# Refining a minibinder against a cyanobacterial acylphosphatase

The starting design is a 79-residue minibinder that lays its fourth strand along a strand of the target, an acylphosphatase from Cyanophyceae. All structures and binding effects here are model predictions, and experiments might disagree.

Target: MEQIRAVVHGVVQGVGFRYHTRHTAQQLGVKGFVRNQPDGTVEIVAVGTSDQLNSLLDWANQGPVSAQVTKVEVDPHTGSAHFDDFTIER

Starting binder: MSEKDYELLAEQEVERKGKTVTLYIYYNKKKSRFRIKYYDPKGKLLREIYILKGEKKDAKKIAREMIEKEFDKVIKKLQ

This is the structural model for those sequences.
């Protein structure tokens, strides 16, 4: 299992990004959360296998049809947080 | 999805402030996207950045920008 933190830039808030991220993560079996950040980006913290996380990132690079994703920054997440589900956080 | 759609365009070792990081720049021609990976000298992945629009000819410009903008963030991950 791996953990990543991804920050998604572009026209990504107010376009259903968080809802579709949670839906996709739940279908993939990825745990963690998604939230809007005050700077207009979307933050994703995700735990899963390498294949699951790559699939989630492939989706996030595109986003929902109303989004315009311009950049995604991905860092290995070194926290020890435990997640039982994938949620939308405030 | 296939990571094999990304071709390696550049590999650049950067040494500044006594720290060394290797930058790999990949390009996906079908989707017109860059993927940039930063590694420490031991081969540990420190950071990835996807630039979701660009042309292959911009690779040198992207490399300079990624070094100038990201180096300080990346070296904070070295211990």

Binder residues Glu48, Tyr50 and Leu52 form backbone hydrogen bonds with target Val74, Val72 and Thr70, respectively. Binder Arg47 and Lys77 meet the acidic side chains of the target strand, while binder Arg33 reaches a neighbouring target helix. Each variant makes its swaps in the current lead, initially this design.

## p.Leu45Glu and p.Glu70Gly

Binder Leu45, in a loop, grazes target Pro76, and the helical Glu70 sits near the like-charged target Glu73. With both swaps, predicted affinity is far lower. No reliable pose emerges. Glycine may weaken the helix, or the new glutamate may suit this acidic region poorly.

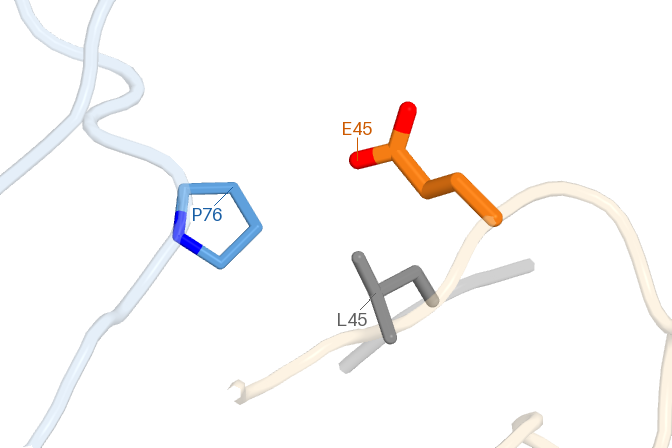
p.Leu45Glu near target Pro76, overlaid on the earlier pose, with the old side chain gray, the new orange and target residues blue. Only one of the repeated predictions is pictured each time, with dashes for its possible hydrogen bonds; the discussion ignores those that don't recur across predictions.

## p.Arg47Gln and p.Leu52Tyr

Binder Arg47 forms salt bridges with target Glu73 and Asp75. Leu52, just beyond the strand, rests against target Asn61, Val69, Thr70 and Lys71. The interface is likely far worse than the current lead's. The binder's placement becomes uncertain, perhaps through lost charge, added bulk or both.

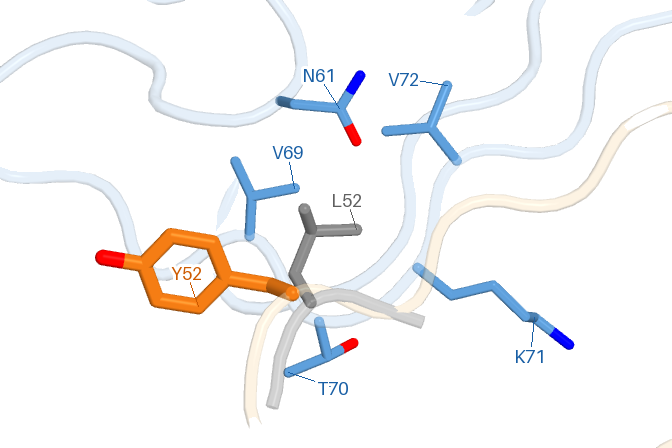
p.Leu52Tyr beside target Asn61 and Val69 through Val72.

## p.Arg47Lys and p.Ile49Arg

Binder Arg47 pairs with the two target acids, and Ile49 leans on target Lys71. Binding probably deteriorates sharply, leaving no dependable pose. Arg49 might repel that lysine, though either swap could contribute.

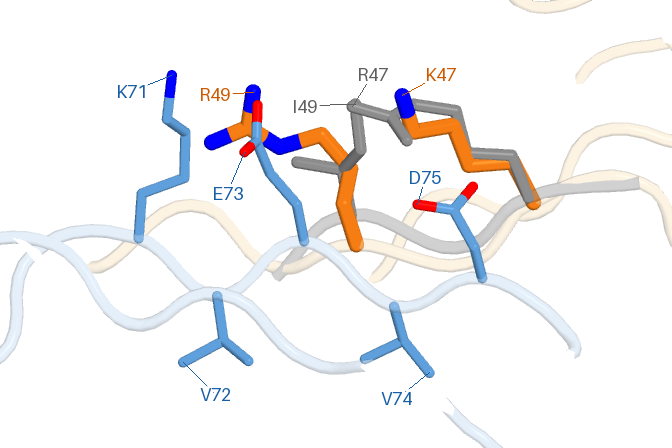
p.Arg47Lys and p.Ile49Arg, overlaid on the earlier pose, along target Lys71 through Asp75.

## p.Leu52Asn

Binder Leu52 lies between target Asn61 and the stretch from Val69 to Lys71. The prediction is an improvement, and this variant becomes the current lead.

Asn52 keeps the backbone bond to target Thr70 and adds hydrogen bonds to both the side chain and backbone of target Asn61. A compact amide seems to satisfy polar groups that leucine can only cover. Binder Arg33 also trades a hydrogen bond with target Gln62 for a salt bridge with target Asp58.

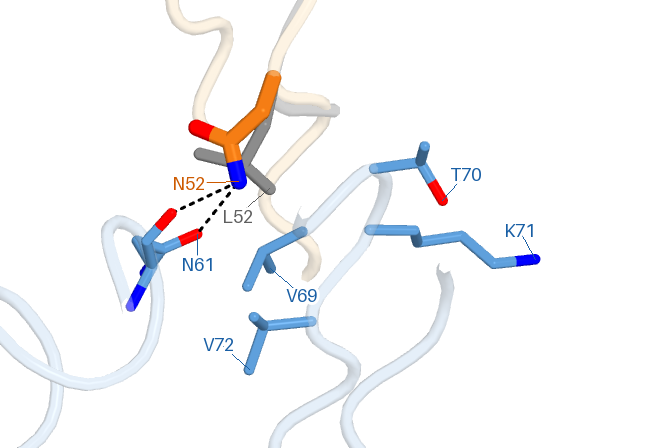
p.Leu52Asn beside target Asn61 and Val69 through Val72.

## p.Leu45Thr and p.Tyr50Val

Binder Leu45 now rests on target Pro76, while Tyr50 spans target Asn61, Val72 and Val74. After these swaps, expected affinity is much lower. Thr45 only brushes the proline, Val50 loses packing against both valines, and binder Arg33 loses its salt bridge. Both smaller side chains plausibly leave hydrophobic surface uncovered.

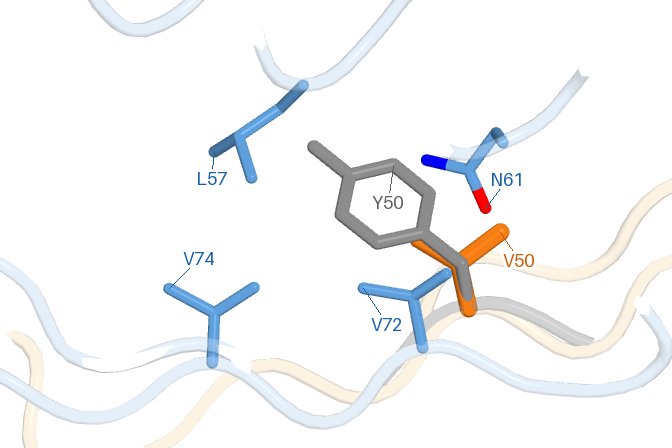
p.Tyr50Val near target Leu57, Asn61, Val72 and Val74.

## p.Tyr50Asn

Here the binder ring covering target Asn61, Val72 and Val74 is replaced alone. The interface is likely worse than the current lead's. Asn50 retains the backbone bond and the Asn61 contact but packs against neither valine, suggesting that strand pairing needs hydrophobic support.

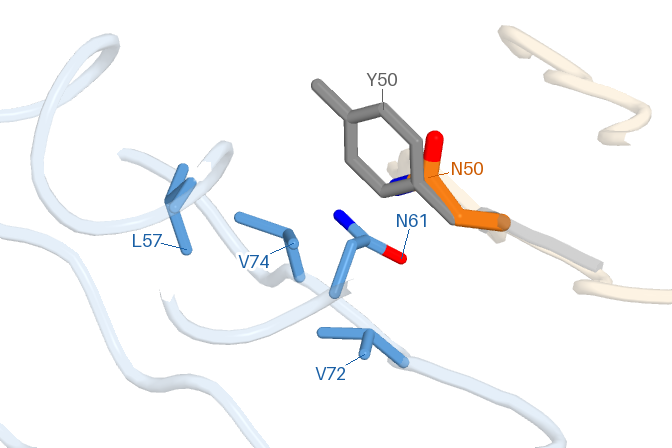
p.Tyr50Asn near target Leu57, Asn61, Val72 and Val74.

## p.Asn52Ala

Binder Asn52 hydrogen-bonds to target Asn61 and Thr70. With alanine, binding probably weakens. The Thr70 contacts survive, but this position's bonds to Asn61 vanish, as does binder Arg33's salt bridge. Small size alone apparently cannot replace the amide.

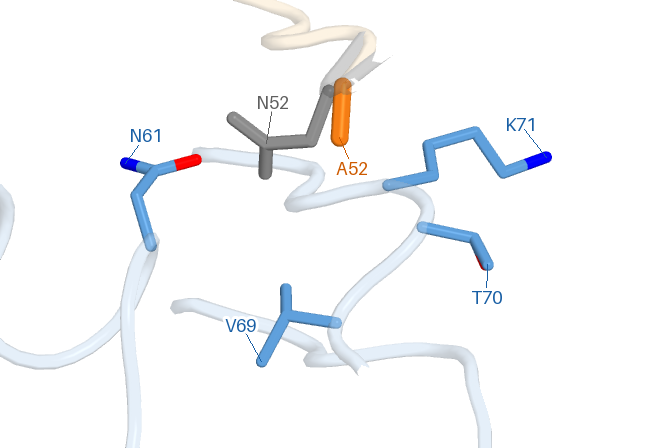
p.Asn52Ala beside target Asn61 and Val69 through Lys71.

## p.Asn52Phe

The same binder asparagine, linking target Asn61 and Thr70, becomes an aromatic residue. This is a large predicted setback, with no trustworthy pose. The ring cannot reproduce the amide's hydrogen bonds and may crowd the site.

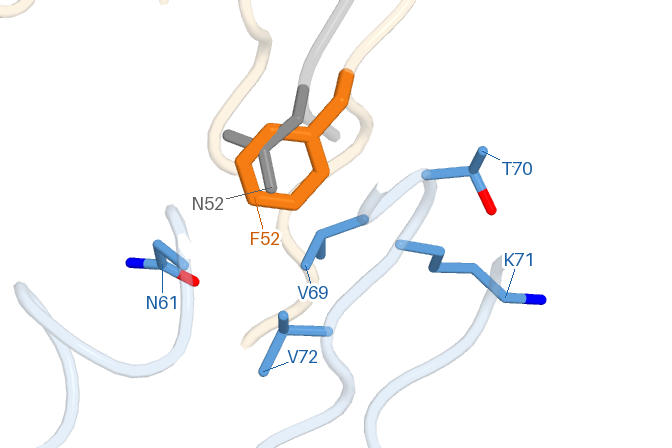
p.Asn52Phe beside target Asn61 and Val69 through Val72.

## p.Glu3Gln and p.Arg33Tyr

Binder Glu3 grazes target Asn54. Arg33, on the third strand, pairs with target Asp58 and touches Asn61. With both replaced, predicted affinity falls steeply. Gln3 makes no lasting contact, while Tyr33 still touches Asn61 and hydrogen-bonds to Asp58, as do binder Met1 and Tyr6. These neutral bonds may be poor substitutes for a charge pair.

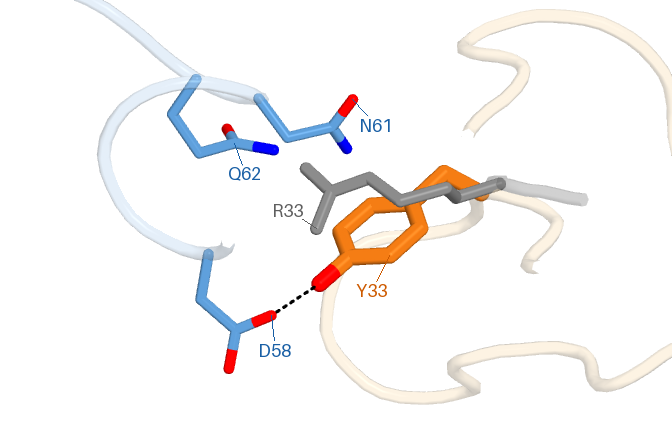
p.Arg33Tyr facing target Asp58, Asn61 and Gln62.

## p.Arg47Asn and p.Glu70Leu

Binder Arg47 bridges target Glu73 and Asp75, with binder Glu70 close to the former. The interface likely falls short of the current lead's. Asn47 only skims target Val74 and Pro76, and Leu70 skims Glu73. Losing the salt bridges may outweigh any relief from repulsion.

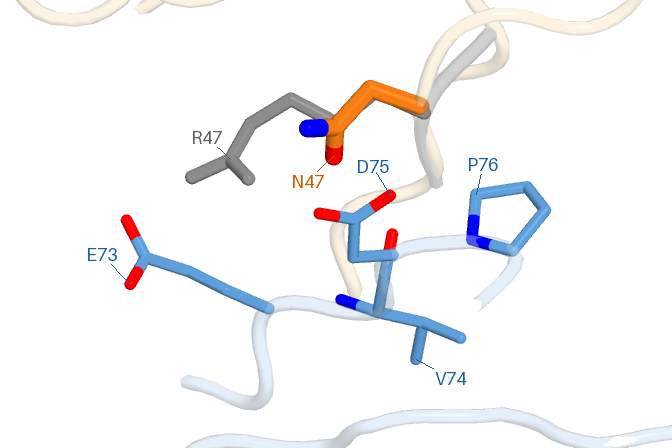
p.Arg47Asn along target Glu73 through Pro76.

## p.Tyr50Arg and p.Lys73Gln

Binder Tyr50 covers the target valines, and the helical Lys73 pairs with target Glu73. Binding probably deteriorates. Arg50 reaches target Leu57, Asn61 and Asp58, gaining a salt bridge but giving up the valine packing. Gln73 loses steady contact, and binder Arg35 replaces Arg33 at target Asp58. The new charge pairs seemingly fail to repay these losses.

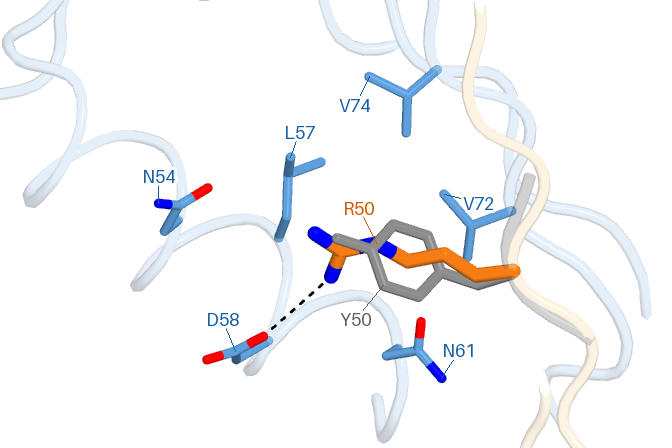
p.Tyr50Arg among target Asn54, Leu57, Asp58, Asn61, Val72 and Val74.

## p.Glu48Met and p.Lys53Arg

Binder Glu48 holds target Val74 through the backbone alone, and the loop residue Lys53 has no stable target contact. The pair is a predicted improvement, and both swaps enter the current lead.

Met48 keeps the backbone bond and adds packing on Val74, while Arg53 remains unengaged. Methionine's flexible, nonpolar side chain is the likelier contributor, although this variant cannot separate the two.

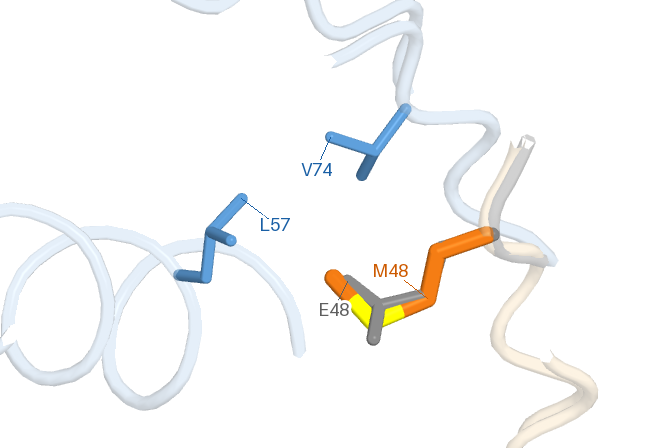
p.Glu48Met near target Leu57 and Val74.

## p.Tyr50Ile

Binder Tyr50 still touches target Asn61, Val72 and Val74. With isoleucine, expected affinity is lower. Ile50 reaches the first two but misses Val74, and new contacts from binder Met1 and Arg35 do not make up the difference. The ring's reach appears to matter alongside its hydrophobicity.

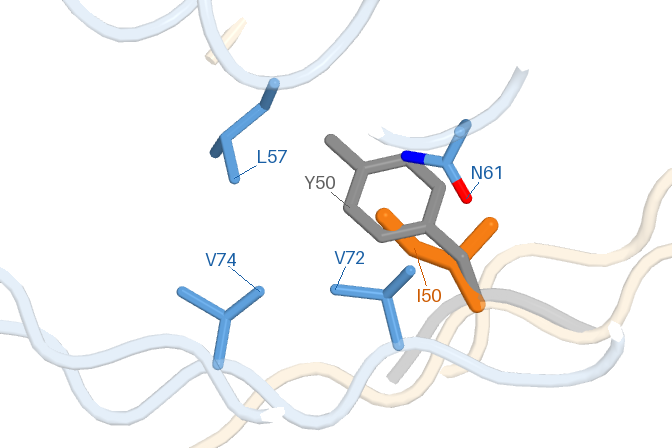
p.Tyr50Ile near target Leu57, Asn61, Val72 and Val74.

## p.Glu3Pro and p.Arg33Asn

Binder Glu3 brushes target Asn54, and Arg33 lies against target Asn61. The interface is likely much poorer than the current lead's. Neither replacement holds a target contact, and binder Asn52 loses a hydrogen bond to the backbone of target Val69. Asn33 may be too short to reach the helix, though proline could also contribute.

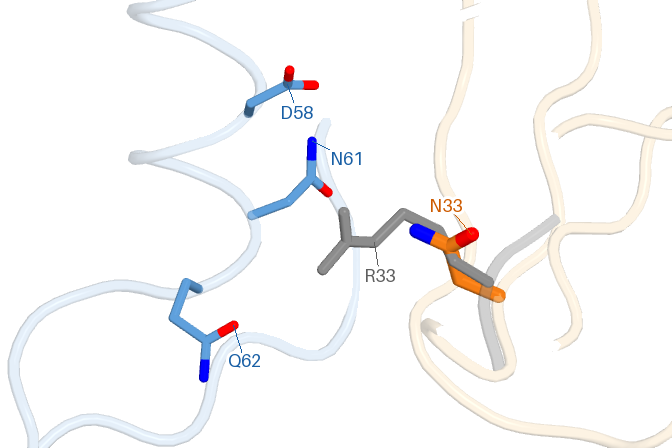
p.Arg33Asn opposite target Asp58, Asn61 and Gln62.

## p.Leu46Ile and p.Glu70Ala

Binder Leu46 lightly touches target Asp75 and Pro76, and Glu70 remains near target Glu73. Binding probably weakens. Ile46 makes the same faint contacts and Ala70 makes no steady ones, so the contacts offer no clear explanation.

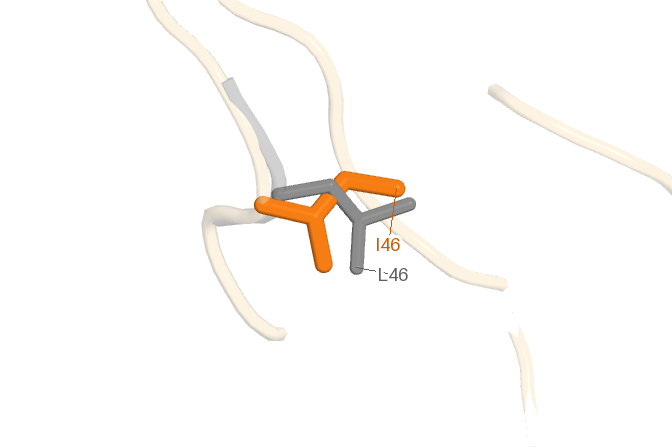
p.Leu46Ile, with no target residue close enough to be drawn.

## p.Glu3Lys and p.Met48Glu

Binder Glu3 grazes target Asn54, and Met48 lies against target Val74. The prediction is a setback. Lys3 makes no lasting contact, and Glu48 keeps only the backbone bond. This supports a role for methionine's packing, though the second swap prevents a clean test.

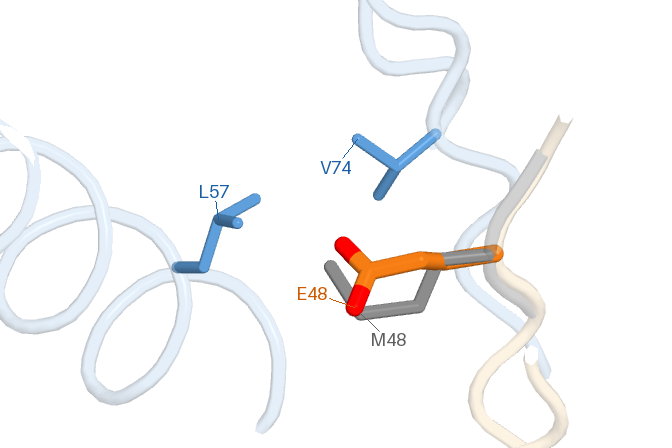
p.Met48Glu near target Leu57 and Val74.

## p.Glu11Lys and p.Arg47Lys

Binder Glu11, on the first strand, has no regular target contact, while Arg47 bridges target Glu73 and Asp75. With both swaps, predicted affinity is higher, and this variant becomes the current lead.

Lys47 packs and pairs with Glu73 alone, and binder Glu3 settles against target Asn54. Lys11 stays unengaged but may complement the acidic site from a distance. Neither swap can claim the gain alone. Since Lys47 is tolerated here, suspicion for its earlier poor showing shifts toward p.Ile49Arg.

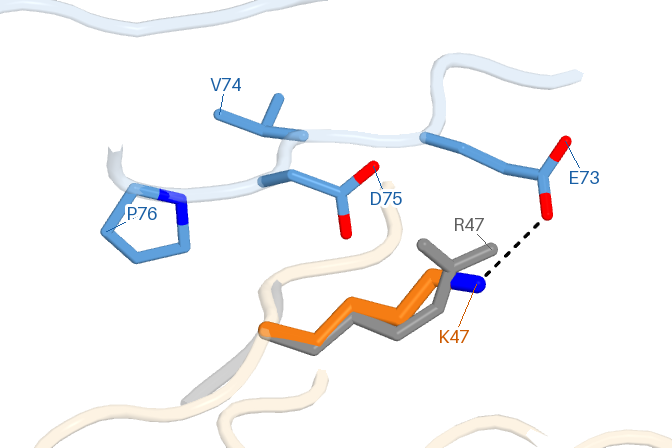
p.Arg47Lys along target Glu73 through Pro76.

## The resulting design

The best design overall carries p.Glu11Lys, p.Arg47Lys, p.Glu48Met, p.Leu52Asn and p.Lys53Arg. It is predicted to bind far better than the start, with a confidently modelled interface.

Final binder: MSEKDYELLAKQEVERKGKTVTLYIYYNKKKSRFRIKYYDPKGKLLKMIYINRGEKKDAKKIAREMIEKEFDKVIKKLQ

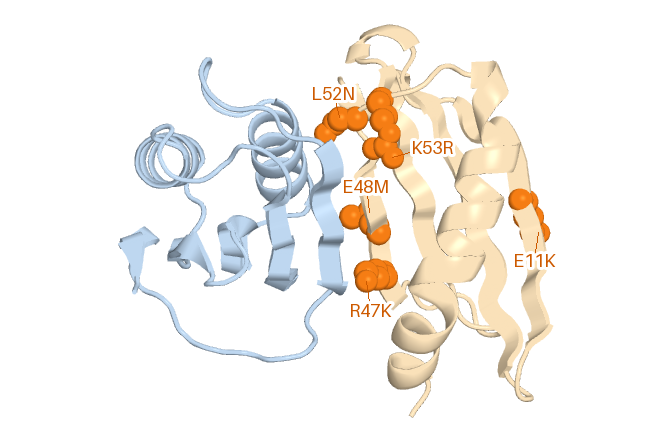
The final complex, with the target pale blue, the binder pale orange and the changed side chains as orange spheres.

## What this target wants

The predictions favor a binder strand whose positions 48, 50 and 52 pair with the backbone of target Val74, Val72 and Thr70. Methionine appears to suit 48, tyrosine at 50 covers both valines, and asparagine at 52 hydrogen-bonds to target Asn61. Binder Ile49 and Ile51 rest on target Lys71, and Leu45 on target Pro76.

Around this core, the favored designs meet acids with positive side chains: binder Arg33 at target Asp58, Lys47 and Lys73 at target Glu73, and Lys77 at target Asp75.

The predictions discourage giving up the ring at binder position 50 or putting alanine or an aromatic at 52. Less certainly, because the swaps came in pairs, they discourage neutral residues at 33 and 47 and arginine at 49. Binder Glu70 looks like a charge mismatch, yet every variant replacing it, always alongside another swap, is predicted to bind less well.